The target is COX assembly mitochondrial protein from Zingiberales.

Target sequence: MGIEEGGGGASVAIPSGCGSLHRALLECHRRAGDPRQRSVLCRHLNRSLAECVVAECCPEESEAVRSLCSSAGTALKRSQCQRAQLALSVCLSSHQLPDS

Starting antibody Fv: VH: DVQLQESGPSLVKPSQTLSLTCSVTGDSITRGFWSWIRKFPGNRLEYMGYVYRDDITDYNPSLKSRISITRDTSKNQYYLDLNSVTTEDTATYYCANRLTSYWGQGTLVTVSA VL: DIVLTQSPATLSVTPGNSVSLSCRASQSDSIDVHWYQQKSHESPRLLIKYTSQSVSGIPSRFSGSGSGTDFTLSINSVETEDFGMYFCQQRQSGISTFGGGTKLEIK

Co-folded model of the target and the binder:
């Protein structure tokens, strides 16, 4: 059972480097009173976990997006950002779990 | 076992160019962000800039007119050139890989008449 | 540029006690912070990346949390080897910046 990743929707195992966030999310779900409260109260942890999983699977590509897409810029900066986003997408596709 | 090692002069006169080399072993500089960071007396750290694949660079605006970061992938080295230095550029200079946290030992550069 | 303000400047602690180090950003731009330790005569060592992500080889007593403008490095049950300088860094908004550091010392 995979946790929905931000924007991706693919099922990915939780990397060891994301263990603290995974445990925090589980604890948040435990503290929330009902499933509806969980989806609202724990949303930021779920997003943080998804971002962690992306960063662990594709660290170089993720850092490039974070660095090159962080602000408005010139046409060159926008082109660098677009290329970085494409590279990340390609990397994530190569890490999706194969169909049985 | 990635290692970074700074080399260059320890004393530079004002108005000259400070030139440092970072030699990298155990990883290729063709990938990743390769940075220069300096620590002033009093423990203040300043990020100076990086070079990335395809020689993409980004520099601290306070240094923009004076700084150049370049690389030579055949030697697996990258470089810092800081023009027109003053005594305020006295610091310990580190090279570092931005993503993986590997840092060189640091080299103290003193700018003095 | 985002200014990162670390507090306190110096924190004295008895080994075995737990501590929290603060890093506050001057603006809330959905940034992450990274935490480094620097002992005397050593280069900085990465402890926590992207606010709360663990780093291979770093003891589990180190953990990070925070969002918006307020970020925290927690050290549960401080050991004598933990004394030294701690810095936070952001590298998402403008040029990367570092906090001014917190010195962790034995009480």
């Amino acid at each position: 059972m995979g946790i929905e990743e931000g924007g991706g929707g693919a099922s990915v195992a939780i990397p060891s480097g994301c263990g603290s966030l995974h445990r925090a999310l589980l604890e948040c779900h435990r503290r929330a009173g009902d499933p509806r409260q969980r989806s609202v109260l724990c949303r930021h942890l779920n997003r943080s976990l998804a971002e962690c999983v992306v960063a662990e699977c594709c660290p170089e590509e993720s850092e490039a997006v974070r660095s090159l897409c962080s602000s408005a810029g010139t046409a060159l900066k926008r082109s660098q950002c677009q290329r970085a986003q494409l590279a990340l997408s390609v990397c994530l596709s190569s890490h999706q779990l194969p169909d049985s | 076992d990635v290692q970074l090692q700074e080399s260059g002069p320890s004393l530079v006169k004002p108005s000259q160019t400070l030139s440092l080399t970072c030699s990298v072993t155990g990883d290729s500089i063709t990938r990743g962000f390769w940075s220069w960071i300096r620590k002033f007396p009093g423990n203040r750290l300043e990020y100076m800039g990086y070079v990335y694949r395809d020689d993409i660079t980004d520099y601290n605006p306070s240094l923009k007119s004076r700084i150049s970061i370049t690389r030579d992938t055949s030697k697996n080295q990258y470089y810092l050139d800081l023009n027109s230095v003053t005594t305020e550029d006295t610091a310990t200079y580190y090279c570092a890989n931005r993503l993986t946290s590997y840092w060189g030992q640091g080299t103290l550069v003193t700018v003095s008449a | 540029d985002i200014v990162l303000t670390q507090s306190p400047a110096t924190l004295s602690v008895t080994p075995g006690n737990s501590v929290s180090l603060s890093c506050r950003a001057s603006q809330s731009d959905s940034i992450d912070v990274h935490w480094y330790q620097q002992k005397s005569h050593e280069s900085p060592r990465l402890l926590i990346k992207y606010t709360s992500q663990s780093v291979s080889g770093i003891p589990s007593r180190f953990s990070g949390s925070g969002s918006g403008t307020d970020f925290t490095l927690s050290i549960n049950s401080v050991e004598t080897e933990d004394f030294g300088m701690y810095f936070c860094q952001q590298r998402q908004s403008g040029i990367s910046t570092f906090g001014g550091g917190t010195k962790l010392e034995i009480k």

All structures here are computed models, and all binding outcomes are predictions rather than measurements.

Round 1 is H:G32N/L:D32E (H: and L: mark the binder's heavy and light chains, target residues have no prefix, and each chain is numbered sequentially). H:Gly32 hydrogen-bonds to Glu60 through its backbone, while L:Asp32 forms a salt bridge with Arg66 and lies near the like-charged Glu51. The predicted interface is likely as good as that of the parent sequence, the best design so far, which stays unchanged. The asparagine keeps the backbone bond and adds packing on Glu60, but the glutamate loses the bridge. Gain and loss may cancel.

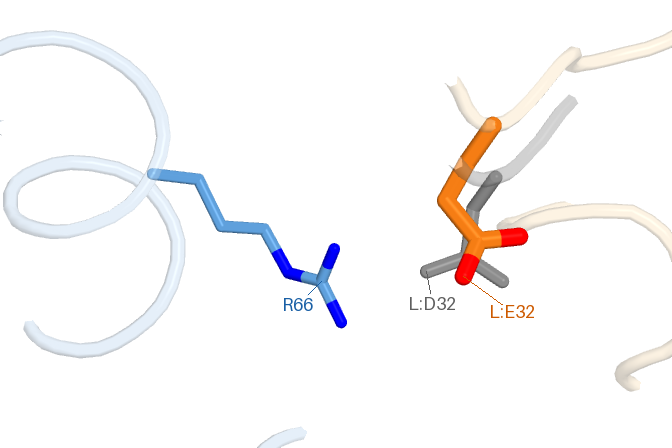
L:D32E beside Arg66, with the old side chain gray, the new one orange and the target blue. Dashes in these pictures mark polar contacts in a single prediction; only those that persist from model to model count as bonds in the text.

Round 2, L:R91S, replaces a CDR-L3 arginine that rests against Glu63 and pairs with its charge. Predicted target engagement falls relative to the parent sequence. The variant cannot be placed reliably, but serine presumably lacks both the reach and the charge to hold Glu63.

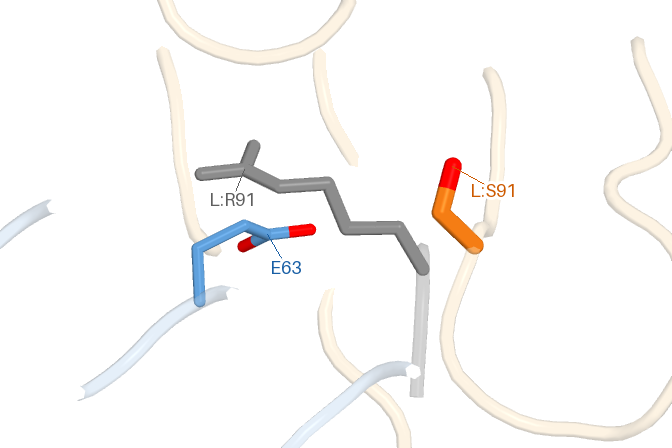
L:R91S beside Glu63.

Round 3, L:S52D, changes a CDR-L2 serine that only grazes Leu21. Think of this swap as neutral for predicted binding; it is not kept. The aspartate finds no lasting partner, suggesting a peripheral position. Elsewhere H:Arg31 gains a salt bridge to Glu61, without evident benefit.

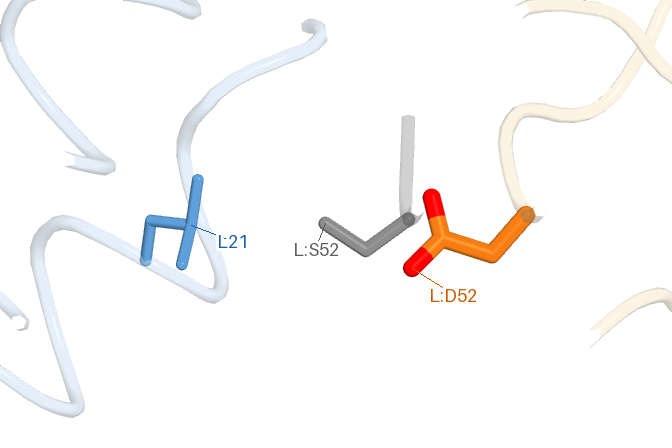
L:S52D beside Leu21.

Round 4, H:L99F, alters the CDR-H3 leucine lying against Pro59, Glu60 and Glu63. The modelled interface is likely worse than the parent's. No dependable pose emerges, though the aromatic ring may be too bulky for this spot.

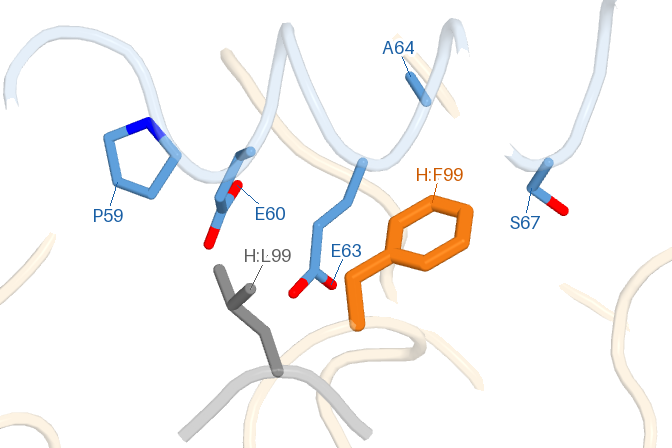
H:L99F with Pro59, Glu60, Glu63, Ala64 and Ser67.

Round 5 is L:D32Y/L:Q92F. In CDR-L1, L:Asp32 bridges to Arg66, and in CDR-L3 the backbone of L:Gln92 bonds to Ser70. Computed engagement is comparable, so the parent sequence stays. The tyrosine hydrogen-bonds to Glu51 and the phenylalanine leans on Arg66, but both old links disappear, as does the contact of L:Gln53 with Cys52. This looks like an even trade.

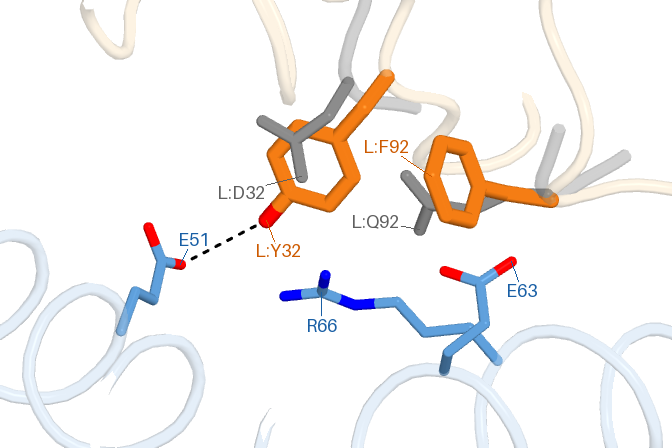
L:D32Y/L:Q92F with Glu51, Glu63 and Arg66.

Round 6, H:Y52E, replaces a CDR-H2 tyrosine that sits against Ala64. Think of it as a downgrade to predicted binding. Its pose is uncertain, but a carboxylate is plausibly a poor substitute for a ring beside a nonpolar side chain.

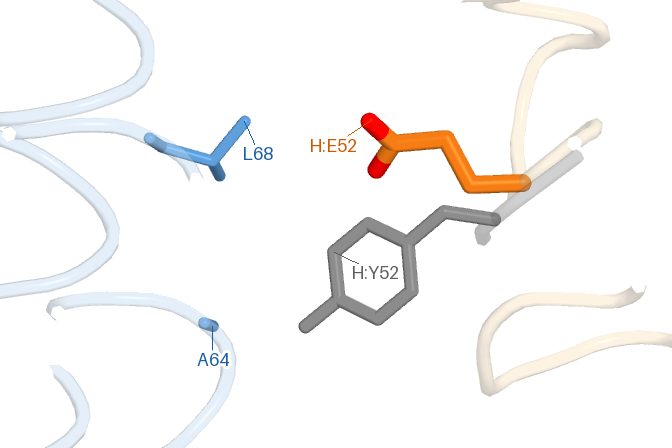
H:Y52E laid onto the parent's pose, with Ala64 and Leu68.

Round 7, H:Y52F, removes only the hydroxyl from that same tyrosine next to Ala64. The predicted interface is likely poorer than the parent's, again without a settled pose. A ring alone is apparently not enough, although the parent's contacts do not explain why the hydroxyl matters.

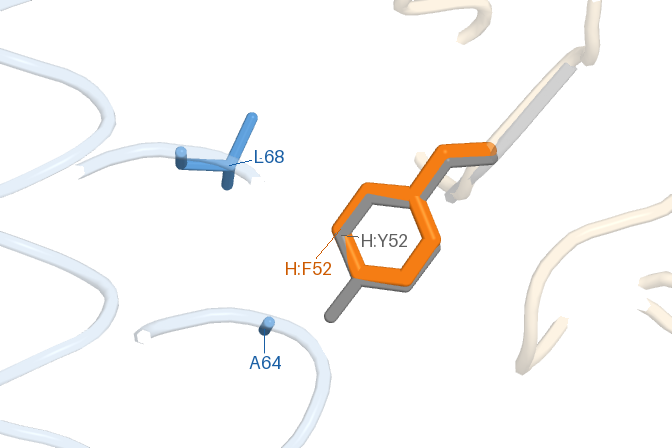
H:Y52F laid onto the parent's pose, with Ala64 and Leu68.

Round 8 is L:K49S/L:Q92N. The framework residue L:Lys49 forms a salt bridge with Glu56, and L:Gln92 has its backbone bond to Ser70. Expected engagement is reduced, and the new contacts cannot be trusted. Losing the lysine's charge is a reasonable explanation, but neither swap is tested alone.

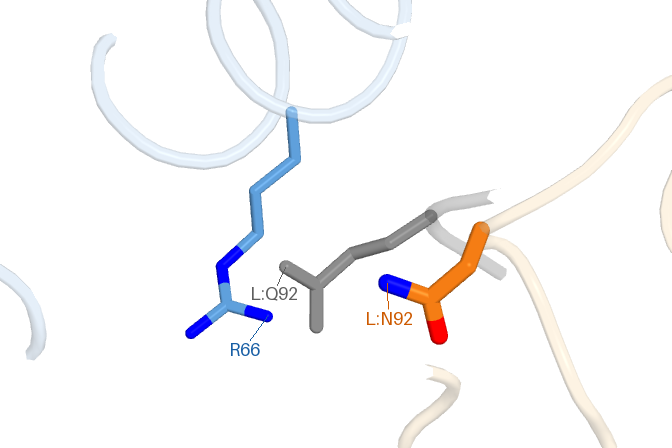
L:Q92N beside Arg66.

Round 9, H:Y50W, enlarges a CDR-H2 tyrosine that just brushes Leu68. Count this as a step down in predicted binding. With no reliable pose, we can only suspect that the larger ring crowds its neighbours.

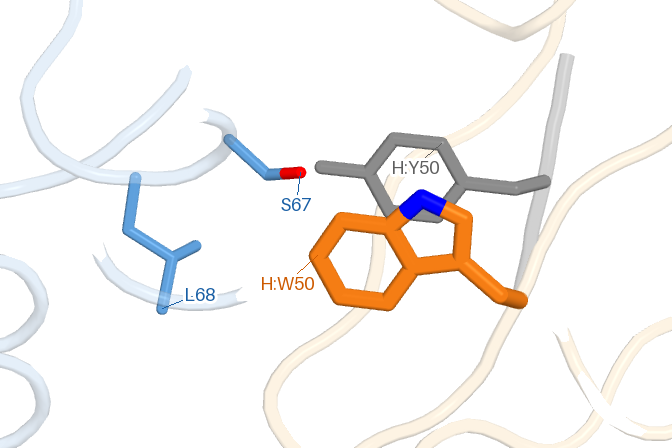
H:Y50W with Ser67 and Leu68.

Round 10, H:I56G, removes a CDR-H2 side chain packed against Gln80. The modelled interface likely falls short of the parent sequence, which is still the starting design. The variant's placement is unclear, but glycine probably gives up the packing and may loosen the loop.

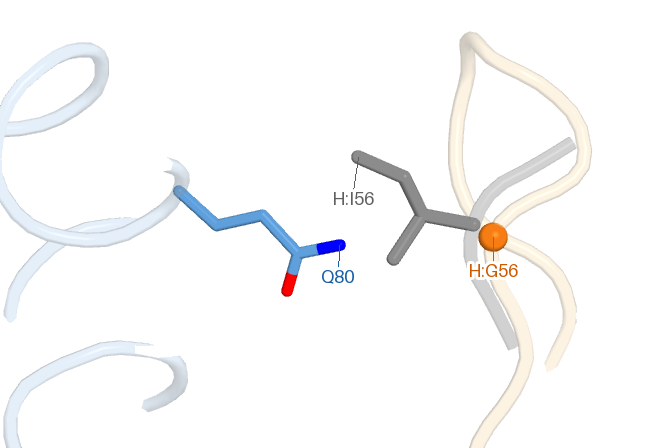
H:I56G laid onto the parent's pose, with Gln80.

Round 11 is H:L99P/L:D32Y. The leucine touches Pro59, Glu60 and Glu63, while the aspartate pairs with Arg66 near Glu51. Predicted engagement improves greatly, and this variant becomes the parent sequence. Proline keeps the leucine's partners, the tyrosine hydrogen-bonds to Glu51 and packs against it and Arg66, and H:Tyr52 gains contact with Leu68. Proline may stiffen CDR-H3 in a useful shape, but this round alone cannot divide the credit.

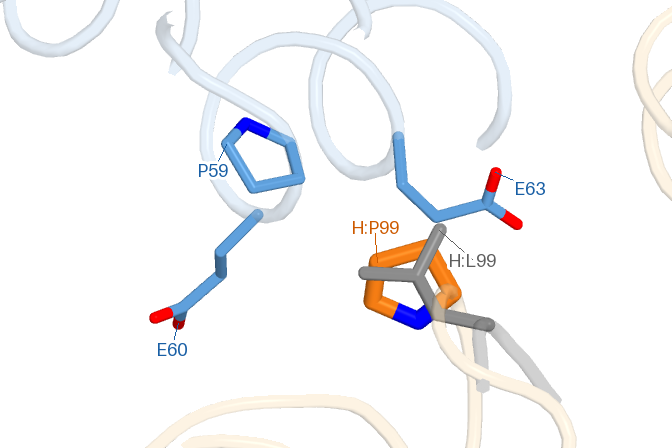
H:L99P with Pro59, Glu60 and Glu63.

Round 12 is H:R31K/L:R91K. In the new parent, H:Arg31 of CDR-H1 bridges to Glu60 and Glu61, while L:Arg91 packs and pairs with Glu63 and makes a backbone bond to Ser67. Think of the pair as a downgrade to expected binding. H:Lys31 hardly reaches Glu60, and L:Lys91 retains only the salt bridge. New contacts from H:Arg98 to Glu63 and L:Ser93 to Ser70 do not compensate. Since charge is conserved, arginine's broad, branched tip probably matters at one or both sites.

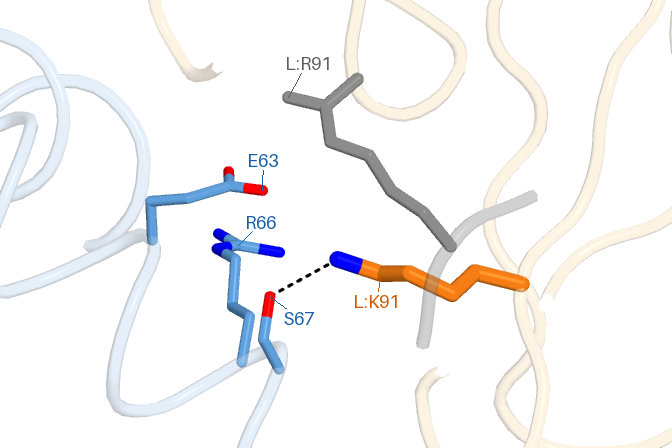
L:R91K with Glu63, Arg66 and Ser67.

Round 13, H:R31Y/H:D54L, changes the arginine paired with Glu60 and Glu61 and a CDR-H2 aspartate paired with Arg83. The computed interface is likely far worse than the parent's, and no convincing pose is found. Neither replacement can form a salt bridge, which may explain the drop, though their separate shares are unknown.

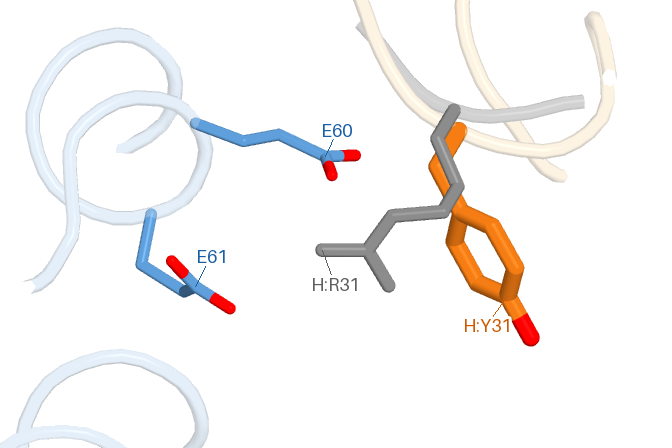
H:R31Y with Glu60 and Glu61.

Round 14, L:Y32D, reverts the tyrosine that bonds to Glu51 and lies against it and Arg66. Predicted engagement improves, making this the parent sequence. The aspartate restores the Arg66 salt bridge, which seems worth more than the ring's contacts in this background. Only H:L99P now separates the parent from the start, so the gain in round 11 can be traced to proline.

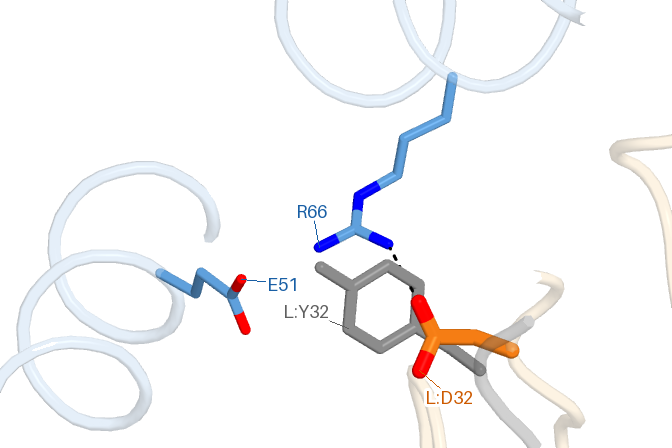
L:Y32D with Glu51 and Arg66.

Round 15 is H:P99H/L:D32N. The proline sits against Pro59, Glu60 and Glu63, and the aspartate bridges to Arg66. Think of this as a large downgrade to predicted binding. Histidine loses Glu60, asparagine scarcely meets Arg66, and H:Phe33 comes away from Leu68. H:Tyr52 regains Ala64 and some like-charge encounters ease, but evidently that is not enough. A bulkier, less constrained CDR-H3 and the missing bridge could both contribute.

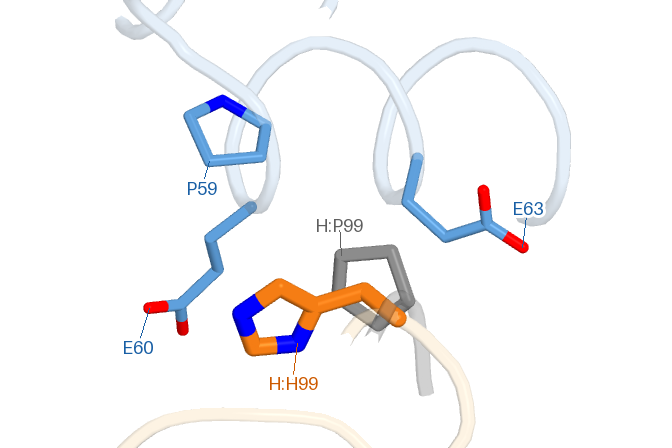
H:P99H with Pro59, Glu60 and Glu63.

Round 16, H:D58E, lengthens a CDR-H2 aspartate that is now only in glancing contact with Lys77. The predicted interface likely equals that of the parent sequence, which is retained. Glutamate does form a salt bridge with Lys77, but the cost of ordering and desolvating two flexible side chains may offset it.

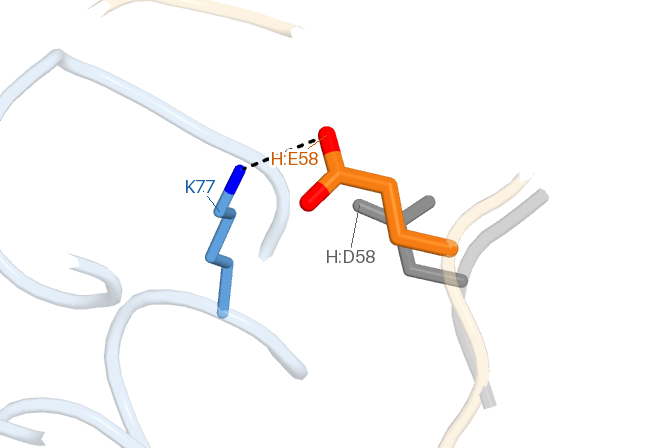
H:D58E beside Lys77.

The best design overall comes from round 14 and carries H:L99P alone. It is predicted to bind far better than the start, with moderate confidence in its modelled interface.

Final sequence: VH: DVQLQESGPSLVKPSQTLSLTCSVTGDSITRGFWSWIRKFPGNRLEYMGYVYRDDITDYNPSLKSRISITRDTSKNQYYLDLNSVTTEDTATYYCANRPTSYWGQGTLVTVSA VL: DIVLTQSPATLSVTPGNSVSLSCRASQSDSIDVHWYQQKSHESPRLLIKYTSQSVSGIPSRFSGSGSGTDFTLSINSVETEDFGMYFCQQRQSGISTFGGGTKLEIK

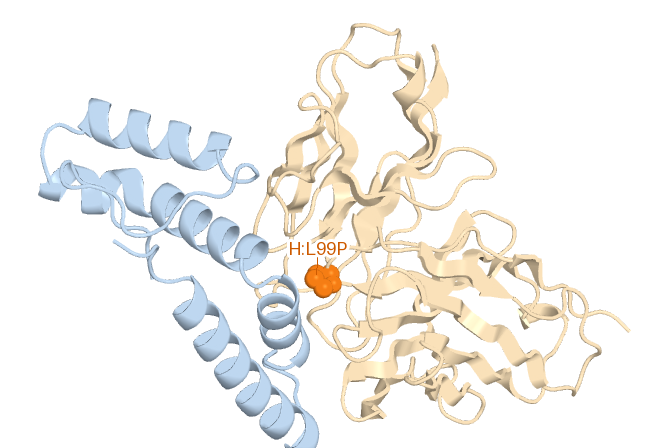
The whole final complex, with the target pale blue, the binder pale orange and the H:L99P side chain as orange spheres.

The predictions favor a binder that meets the target's acidic helical surface with positive charge: H:Arg31 at Glu60, H:Arg98 and L:Arg91 at Glu63, and L:Lys49 at Glu56. The target's arginines are matched by aspartates, L:Asp32 at Arg66 and H:Asp54 at Arg83. The clearest preference is for compact, rigid H:Pro99 against Pro59, Glu60 and Glu63. Aromatic and aliphatic side chains complete the modelled interface, with H:Phe33 and H:Tyr52 at Leu68, L:Tyr50 at Ala55 and Arg66, and H:Ile56 at Gln80.

The predictions argue against larger rings in place of H:Pro99 or H:Tyr50, against trimming H:Tyr52, H:Ile56 or L:Arg91, and against exchanging H:Arg31 and L:Arg91 together for lysine. They favor preserving the existing charge pairs, while extra salt bridges to Lys77 or Glu61 bring no clear gain.